The target is a DUF192 domain-containing protein from Burkholderiaceae.

Target sequence: MRFACLKVEGRDAGISVSITQTVRERMRGLLGRDSLPAGEALLLERCGSVHTFGMRFEIDVLFLDRRERVVAIHHDVRKHRVLFNLRAVHTLEMPAGAARARGLAVGDCLVFEAAS

Starting minibinder, 65 residues: MFFEVLEDLVLELAEENDGNIELDAEEMSELVDRAEEISGEGVEREDYEERVDDSFARVHEDLNQ

Backbone model:
């Protein structure tokens, strides 16, 4: 797992992003967790299809294209869903409501800046 | 040929929805039912969520080559 800071349209969003590195990390995602704290997010690289089977809480799902631009936002995704976006190259998972709280919109350019 | 039919239905669904899909459990069950009807084969219901998710992932991979 790698870690980054999220920037939205060049501004620091105050969000710490965990970035999956292995197939096991991508497949596990947020399973087994009771929550995702405010100010945290999970980025699934090379991922345009996600599911919430076995999830214990709701999330916001943002699909990102190759240039890390937001192409779709699914707010408050309940468990037992499958989401797919044809244009997506990466998927960002956030606590439910976080996308609205941060003013994220379709078309926004995201940058994941390594925490070094 | 159940899974081949399911993958074709997933592709059709993606094209009909401008490439952006969210399905709940009832909609997934309907998709599986349609694939069973077309293929003439059935699947165990406890497995369908995983199989539907796999079909979406395969379609996404194929379309983004």
């Amino acid at each position: 797992m790698r870690f980054a800071c999220l920037k939205v349209e060049g501004r620091d969003a105050g969000i710490s992003v965990s970035i999956t590195q292995t197939v096991r990390e991508r497949m596990r995602g947020l399973l087994g967790r009771d929550s995702l704290p405010a100010g945290e997010a999970l980025l699934l690289e090379r991922c345009g299809s996600v599911h919430t089977f076995g999830m214990r809480f709701e999330i916001d799902v943002l699909f990102l294209d190759r240039r890390e631009r937001v192409v779709a936002i699914h707010h408050d995704v309940r468990k037992h869903r499958v989401l797919f976006n044809l244009r997506a190259v990466h998927t960002l998972e956030m606590p439910a409501g976080a996308a609205r709280a941060r003013g994220l919109a379709v078309g926004d350019c995201l940058v994941f800046e390594a925490a070094s | 040929m159940f899974f081949e039919v399911l993958e074709d239905l997933v592709l059709e669904l993606a094209e009909e929805n401008d490439g952006n899909i969210e399905l709940d459990a009832e909609e997934m069950s309907e998709l599986v039912d349609r694939a069973e009807e077309i293929s003439g084969e059935g699947v165990e219901r406890e497995d369908y969520e995983e199989r539907v998710d796999d079909s979406f992932a395969r379609v996404h991979e194929d379309l983004n080559q």

All structures and binding verdicts here are computed predictions, not measurements.

The first candidate, Met28Ile/Glu49Met, is flagged as probably tighter than the starting design, which has no reliable placement on the target. Ile28, on the binder's second helix, lies against target Phe53 and Val82, and Met49, on the third, also meets Phe53. Covering this nonpolar patch may help, though neither replacement can be credited alone. This becomes the working design.

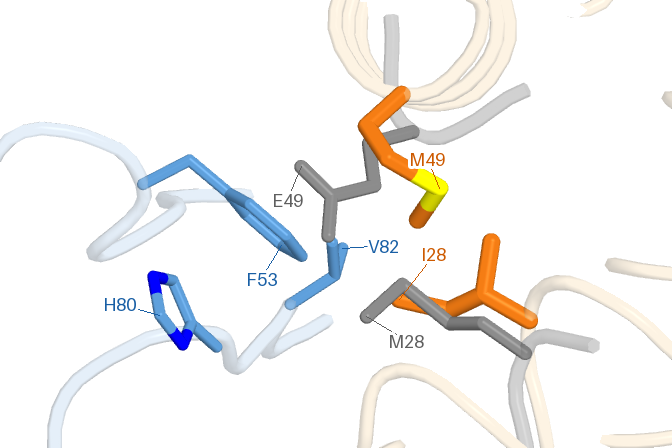
Met28Ile/Glu49Met, with old side chains in gray, new ones in orange, and target Phe53, His80 and Val82 in blue. Here and below, any dashes link polar atoms that lie close in one sampled model; some don't hold up in repeat predictions, and the text doesn't count them.

For Ile21Val/Glu22Asp, the predicted verdict is unfavorable. In the binder's strand, Ile21 makes backbone and packing contacts with target Phe84, while Glu22 hydrogen-bonds to target His74, forms a salt bridge with Arg81 and touches Leu83. The shorter side chains may not reach as well, and the pose becomes uncertain.

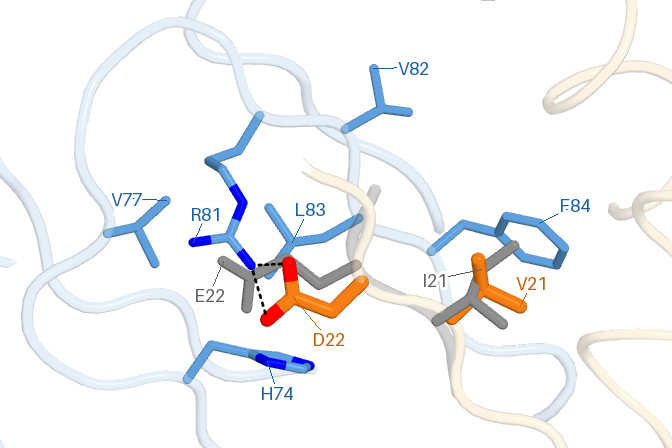
Ile21Val/Glu22Asp with target His74, Arg81, Leu83 and Phe84.

Modelled binding after Gly19Ile/Leu23Glu moves sharply downward. Binder Gly19, in a loop, and Leu23, in the strand, form backbone hydrogen bonds with target Leu86 and Val82 respectively. The candidate has no dependable pose, perhaps because a branched residue restricts the loop or a charge unsettles the strand.

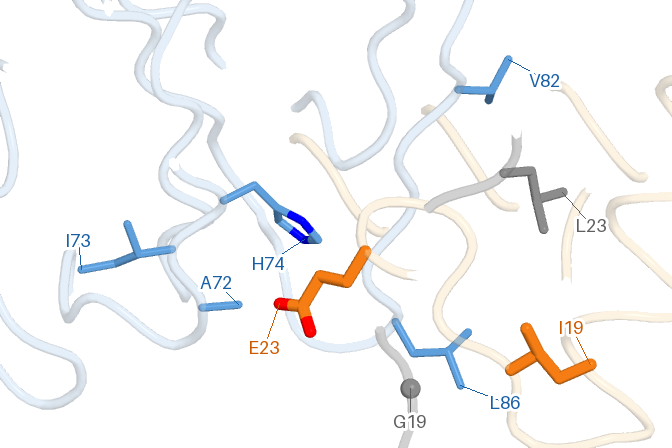
Gly19Ile/Leu23Glu laid onto the working design's pose, with target His74, Val82 and Leu86.

If we introduce Leu23Arg/Asp24Tyr, we can expect much looser binding. The binder's loop residue Asp24 rests against target Arg81. Removing that acid and adding an arginine beside it could be electrostatically costly, but no trustworthy pose remains to show this.

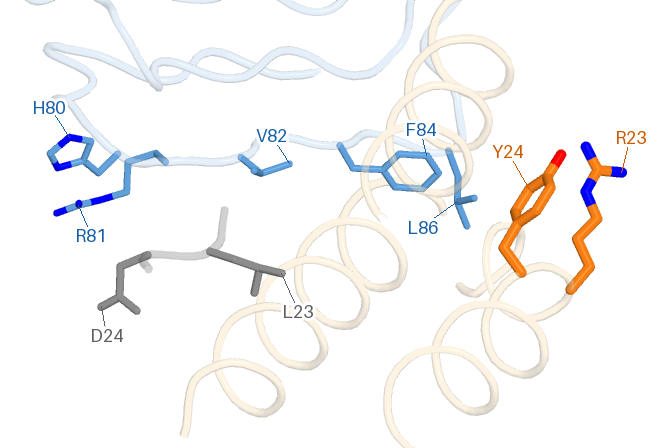
Leu23Arg/Asp24Tyr laid onto the working design's pose, with target His80, Arg81 and Val82.

If Ile21Arg/Leu23Gly is introduced, binding is predicted to weaken greatly. These binder positions pair with the backbone of target Phe84 and Val82, and the candidate no longer docks convincingly. Arginine puts a charge by an aromatic ring and glycine favors strands poorly, so either could be responsible.

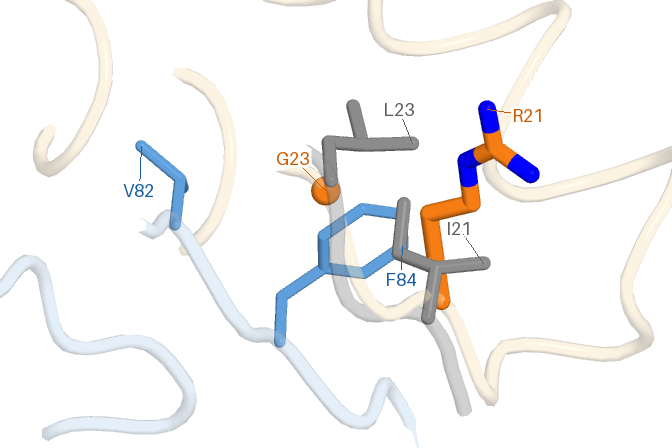
Ile21Arg/Leu23Gly with target Val82 and Phe84.

Bearing Ala14Tyr/Gly19Trp/Ile21Tyr, the binder is expected to hold the target far less strongly. Ala14, on its first helix, nestles against target Phe84 and Leu86, the same residues that binder Ile21 and Gly19 engage. The added rings probably crowd this area, and no clear pose emerges.

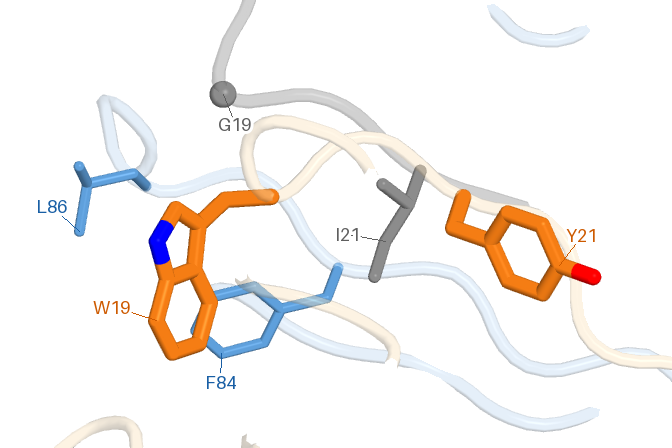
Gly19Trp/Ile21Tyr with target Phe84 and Leu86.

Asp24Ala/Ile28Lys is flagged as probably much looser than the working design. It removes the acid beside target Arg81 and puts a charge where isoleucine covered target Phe53 and Val82. Either could explain why the binder's placement becomes uncertain.

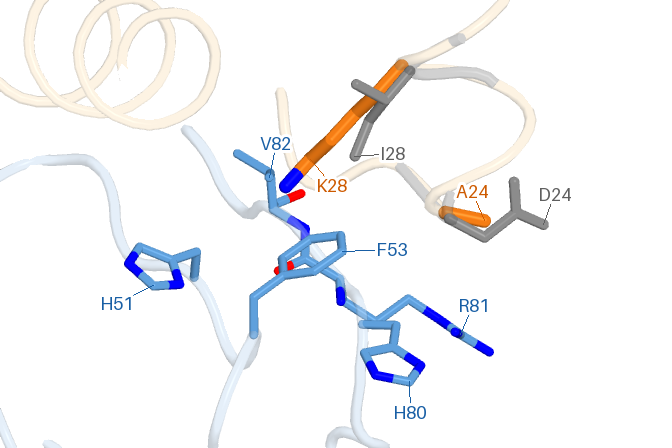
Asp24Ala/Ile28Lys laid onto the working design's pose, with target Phe53, Arg81 and Val82.

For Val10Ala/Leu23Asp/Asp54Ile, the computed verdict is strongly unfavorable, with no settled pose. Binder Val10 leans on target Phe84 from the first helix, whereas Asp54, on the third, only grazes target Met27. Trimming the valine or placing aspartate, a poor strand former, opposite target Val82 seems the likelier cause.

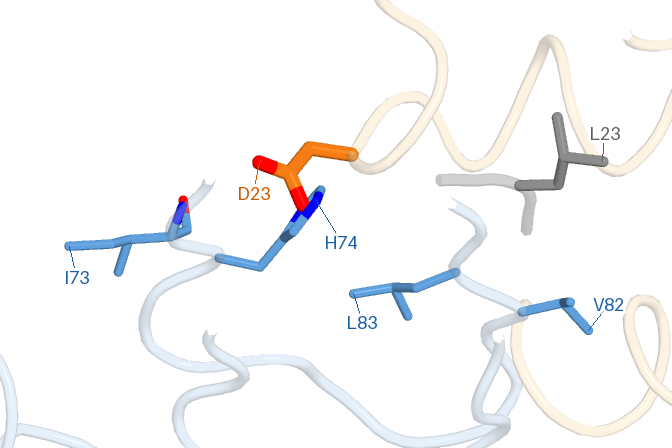
Leu23Asp laid onto the working design's pose, with target His74, Val82 and Leu83.

Predicted binding after Asn20Asp/Asp53Tyr moves sharply upward. In the strand, Asp20 keeps the asparagine's hydrogen bonds to target His74 and Asn85, while its packing shifts from Asn85 to His74. On the third helix, Asp53 met only target His51, but Tyr53 spreads across Ser49, Val50 and His51. The ring's broader coverage and an acid beside histidine may both contribute, although binder Val10 leaves target Phe84. Both replacements join the working design.

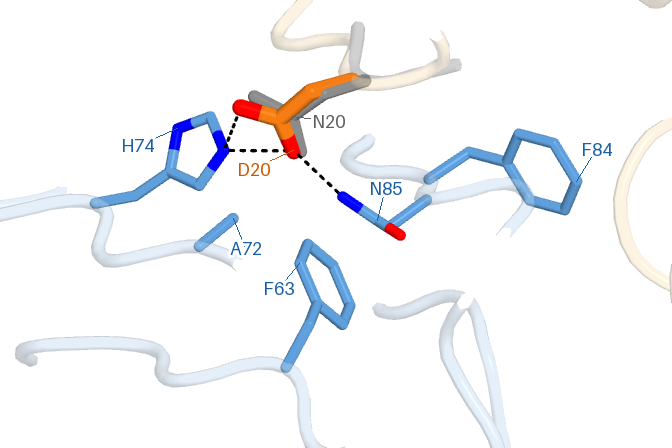
Asn20Asp with target His74, Phe84 and Asn85.

With Asp24Ser/Phe56His/His60Leu, we can expect much looser binding. Ser24 still touches target Arg81. On the third helix, His56 keeps the phenylalanine's contacts with target Val82 and Phe84 and adds Ser49, but brings polarity to a greasy surface. Leu60 retains target Gly48 as a neighbor yet loses Cys47 and the histidine's hydrogen bonds to the Gly48 and Ala88 backbone. Either helix replacement could account for the drop.

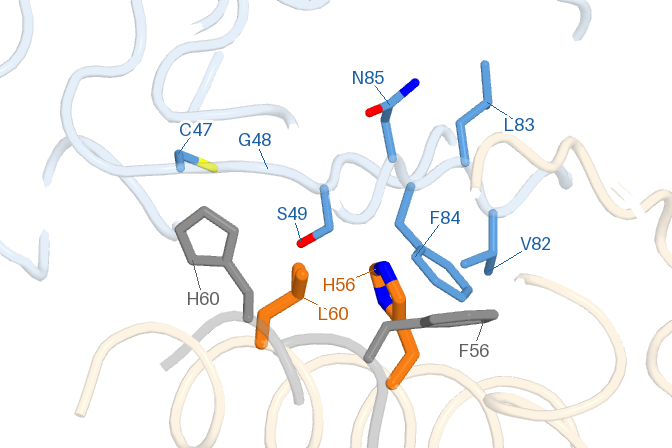
Phe56His/His60Leu with target Cys47, Gly48, Ser49, Val82 and Phe84.

If Asp20Glu/Met49Glu goes into the binder, modelled binding weakens. The longer Glu20 trades hydrogen bonds with target His74 and Asn85 for a salt bridge to Arg87. Binder Glu49 stays on target Phe53, leaves His51 and hydrogen-bonds to His80. The new polar contacts apparently do not repay what is lost.

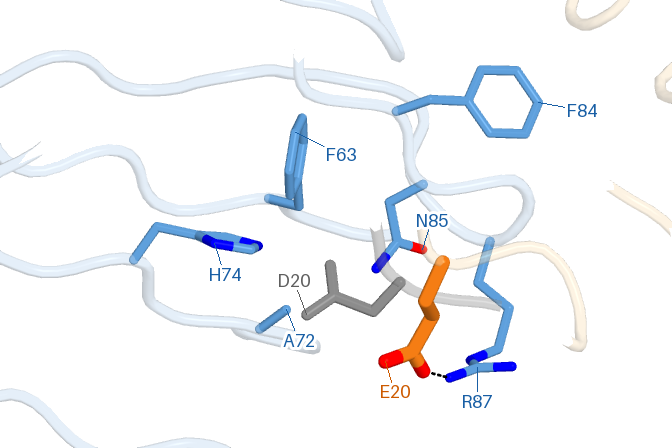
Asp20Glu with target His74, Asn85 and Arg87.

Carrying Leu23Trp/Tyr53Thr, the binder is predicted to bind far less strongly. Trp23 preserves the backbone bond to target Val82, but Thr53 reaches only target His51, giving up Ser49 and Val50. Binder Glu22 also loses its salt bridge to target Arg81. The missing tyrosine ring is a plausible cause, though the bulky tryptophan may share the blame.

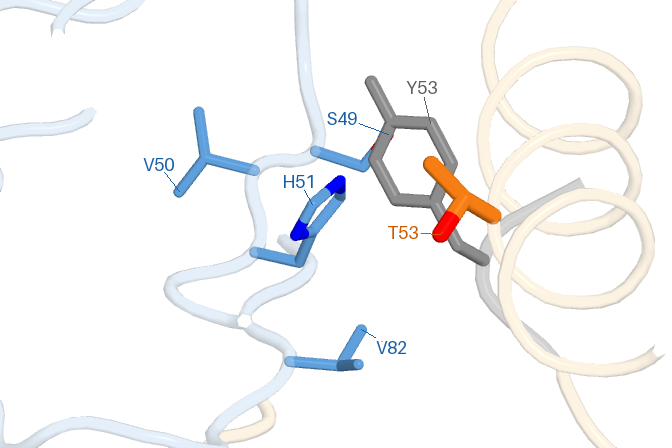
Tyr53Thr with target Ser49, Val50, His51 and Val82.

Glu15Arg/Leu23Glu is flagged as probably much looser than the working design, and it cannot be placed reliably. Glu15, on the first helix, hardly reaches target Leu86, so suspicion falls on the acid at binder position 23, opposite target Val82.

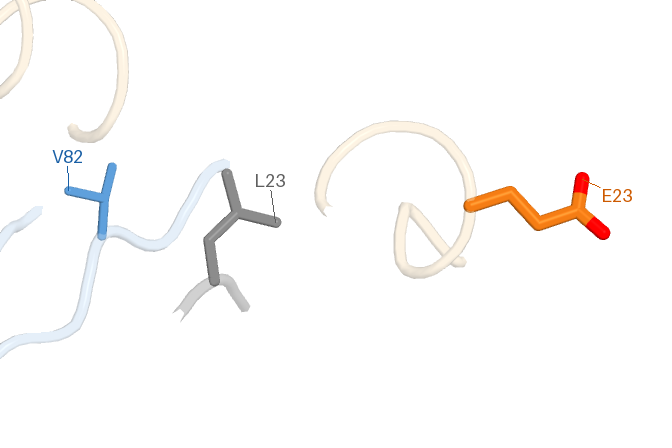
Leu23Glu laid onto the working design's pose, with target Val82.

For Asp18Glu/His60Tyr, the predicted verdict is strongly unfavorable. Binder loop position 18 loses its backbone hydrogen bond to target Arg87. Tyr60 lies against target Gly48, Phe84 and Ala88 and still bonds to the Ala88 backbone, but no longer to that of Gly48. Histidine's compact ring, with its two nitrogens, may suit these backbone groups better.

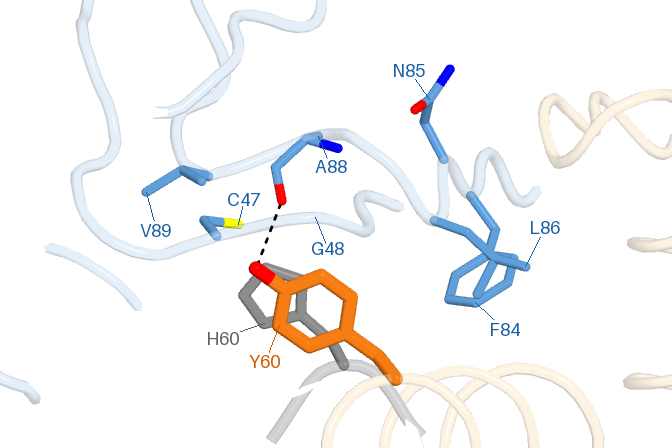
His60Tyr with target Cys47, Gly48, Phe84 and Ala88.

Computed binding after Asp24Glu/Met49Glu moves downward. Glu24 touches target Arg81 as the aspartate did, and Glu49 again exchanges contact with target His51 for a hydrogen bond to His80. These modest shifts do not clearly explain the decline.

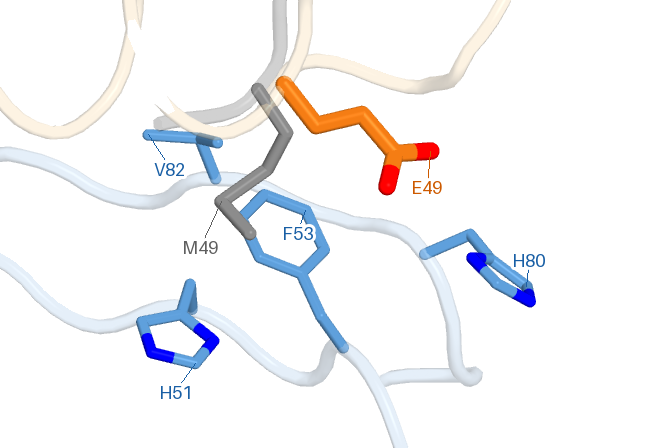
Met49Glu with target His51, Phe53 and His80.

If we introduce Ala25Pro/Glu50Met, we can expect tighter binding. Ala25 only brushed target His80, whereas Pro25 sits against it and may also stiffen the start of the second helix. Binder position 50, on the third helix, has no lasting target contact before or after, and Glu22 loses its salt bridge to target Arg81. The contacts point toward proline without isolating it. Both replacements are carried forward.

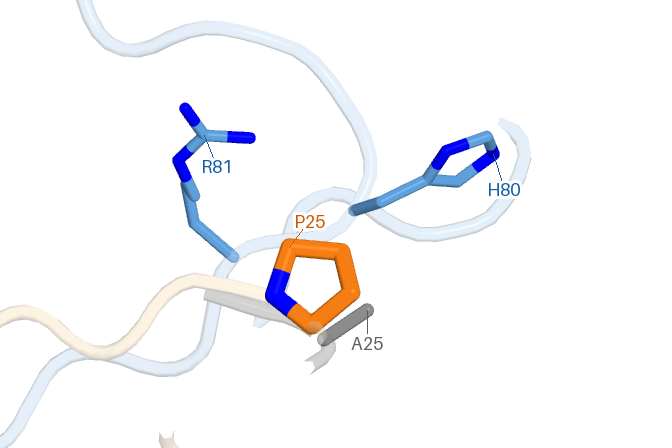
Ala25Pro with target His80 and Arg81.

If Ala14Val/Asp24Asn/Met49Glu is introduced, binding is predicted to improve. Val14 keeps target Phe84 but drops Leu86, Asn24 eases off target Arg81 and only skims it and His80, and Glu49 again swaps target His51 for a bond to His80. Meanwhile binder Pro25 gains target Arg81, and binder Met50 and Tyr53 both reach target Phe53. Since Met49Glu also appears in losing candidates, the gain may come from this wider repacking. This becomes the working design.

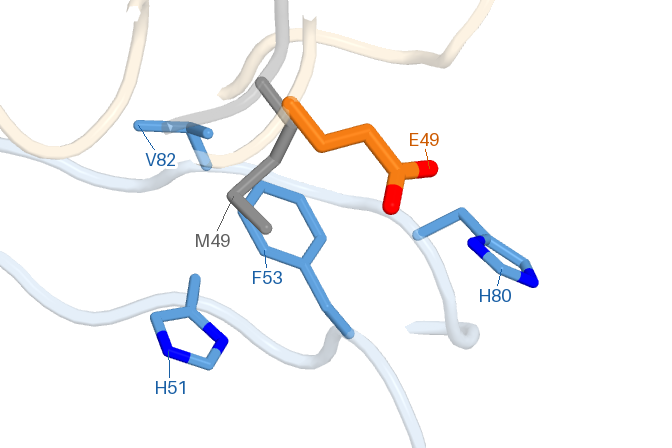
Met49Glu with target His51, Phe53, His80 and Val82.

Bearing Glu22Trp/Met50Ile, the binder is expected to bind less strongly. Trp22 lies along target Arg81 and Leu83 but lacks the glutamate's hydrogen bond to His74. The shorter, branched Ile50 scarcely reaches target Phe53, where methionine made contact. Either loss could matter.

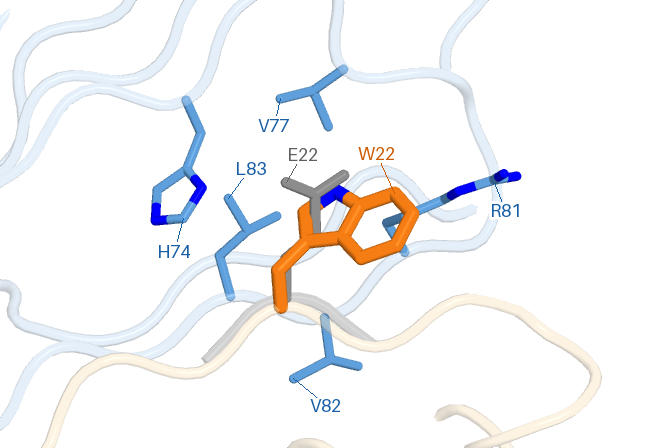
Glu22Trp with target His74, Arg81 and Leu83.

Asp20Gly/Leu23Lys is flagged as probably looser than the working design. Lys23 maintains the backbone bond to target Val82, but Gly20 has no side chain to hydrogen-bond with target His74 and Asn85, which may explain part of the loss. Binder Tyr53 also slips off target Phe53.

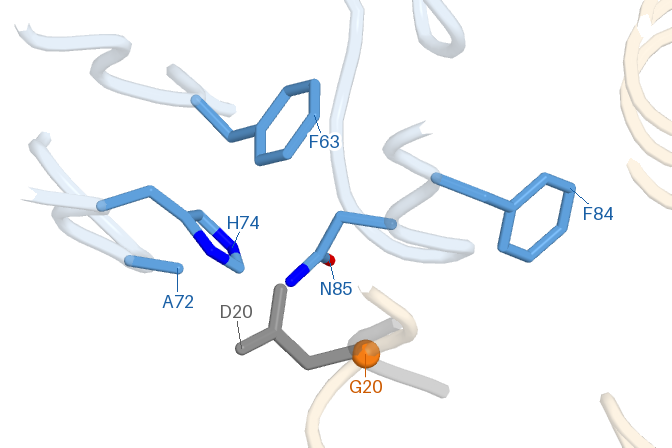
Asp20Gly with target His74, Phe84 and Asn85.

The best design overall is Ala14Val/Asn20Asp/Asp24Asn/Ala25Pro/Met28Ile/Glu50Met/Asp53Tyr, with position 49 back at its original glutamate. It has a confidently modelled interface and is predicted to bind far better than the start.

Final sequence: MFFEVLEDLVLELVEENDGDIELNPEEISELVDRAEEISGEGVEREDYEMRVYDSFARVHEDLNQ

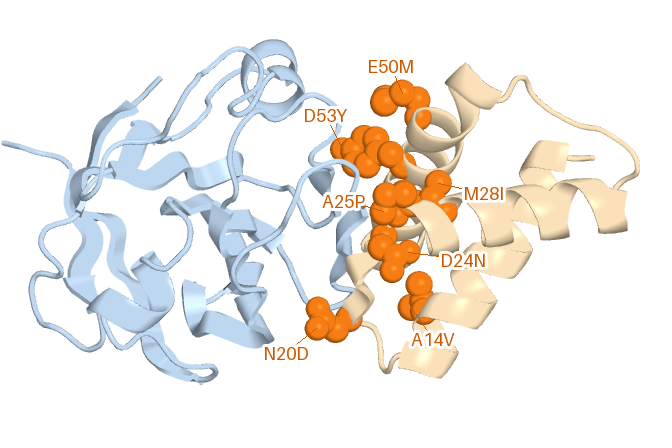
The final complex, with the target in pale blue, the binder in pale orange, and side chains that differ from the start as orange spheres.

Against this target, the predictions favor a binder whose Gly19, Ile21 and Leu23 pair backbone to backbone with target Leu86, Phe84 and Val82. Between them, a short acid at binder position 20 bonds to target His74 and Asn85, and a glutamate at 22 also reaches His74. Every candidate replacing Leu23 fares worse, although it is never changed alone and its backbone contact does not explain the preference.

Around that strand, the predictions favor nonpolar and aromatic cover: binder Val14 on target Phe84, Ile28 on Val82, Phe56 on both, Met50 on target Phe53, and a broad Tyr53 across target Ser49, Val50, His51, Phe53 and Val82. At the edges, binder Pro25 rests on target Arg81, His60 bonds to the backbone of target Asn85 and Ala88, and binder Leu63 and Asn64 engage target Leu86. Whether binder position 49 does better as methionine or glutamate appears to depend on the accompanying replacements.

The predictions disfavor bulk at binder position 19, charge at 21, 23 or 28, glycine in the strand, a small side chain at 53, and loss of the hydrogen bonds at 20, 22 or 60. Each of these preferences is inferred from replacements made in combination.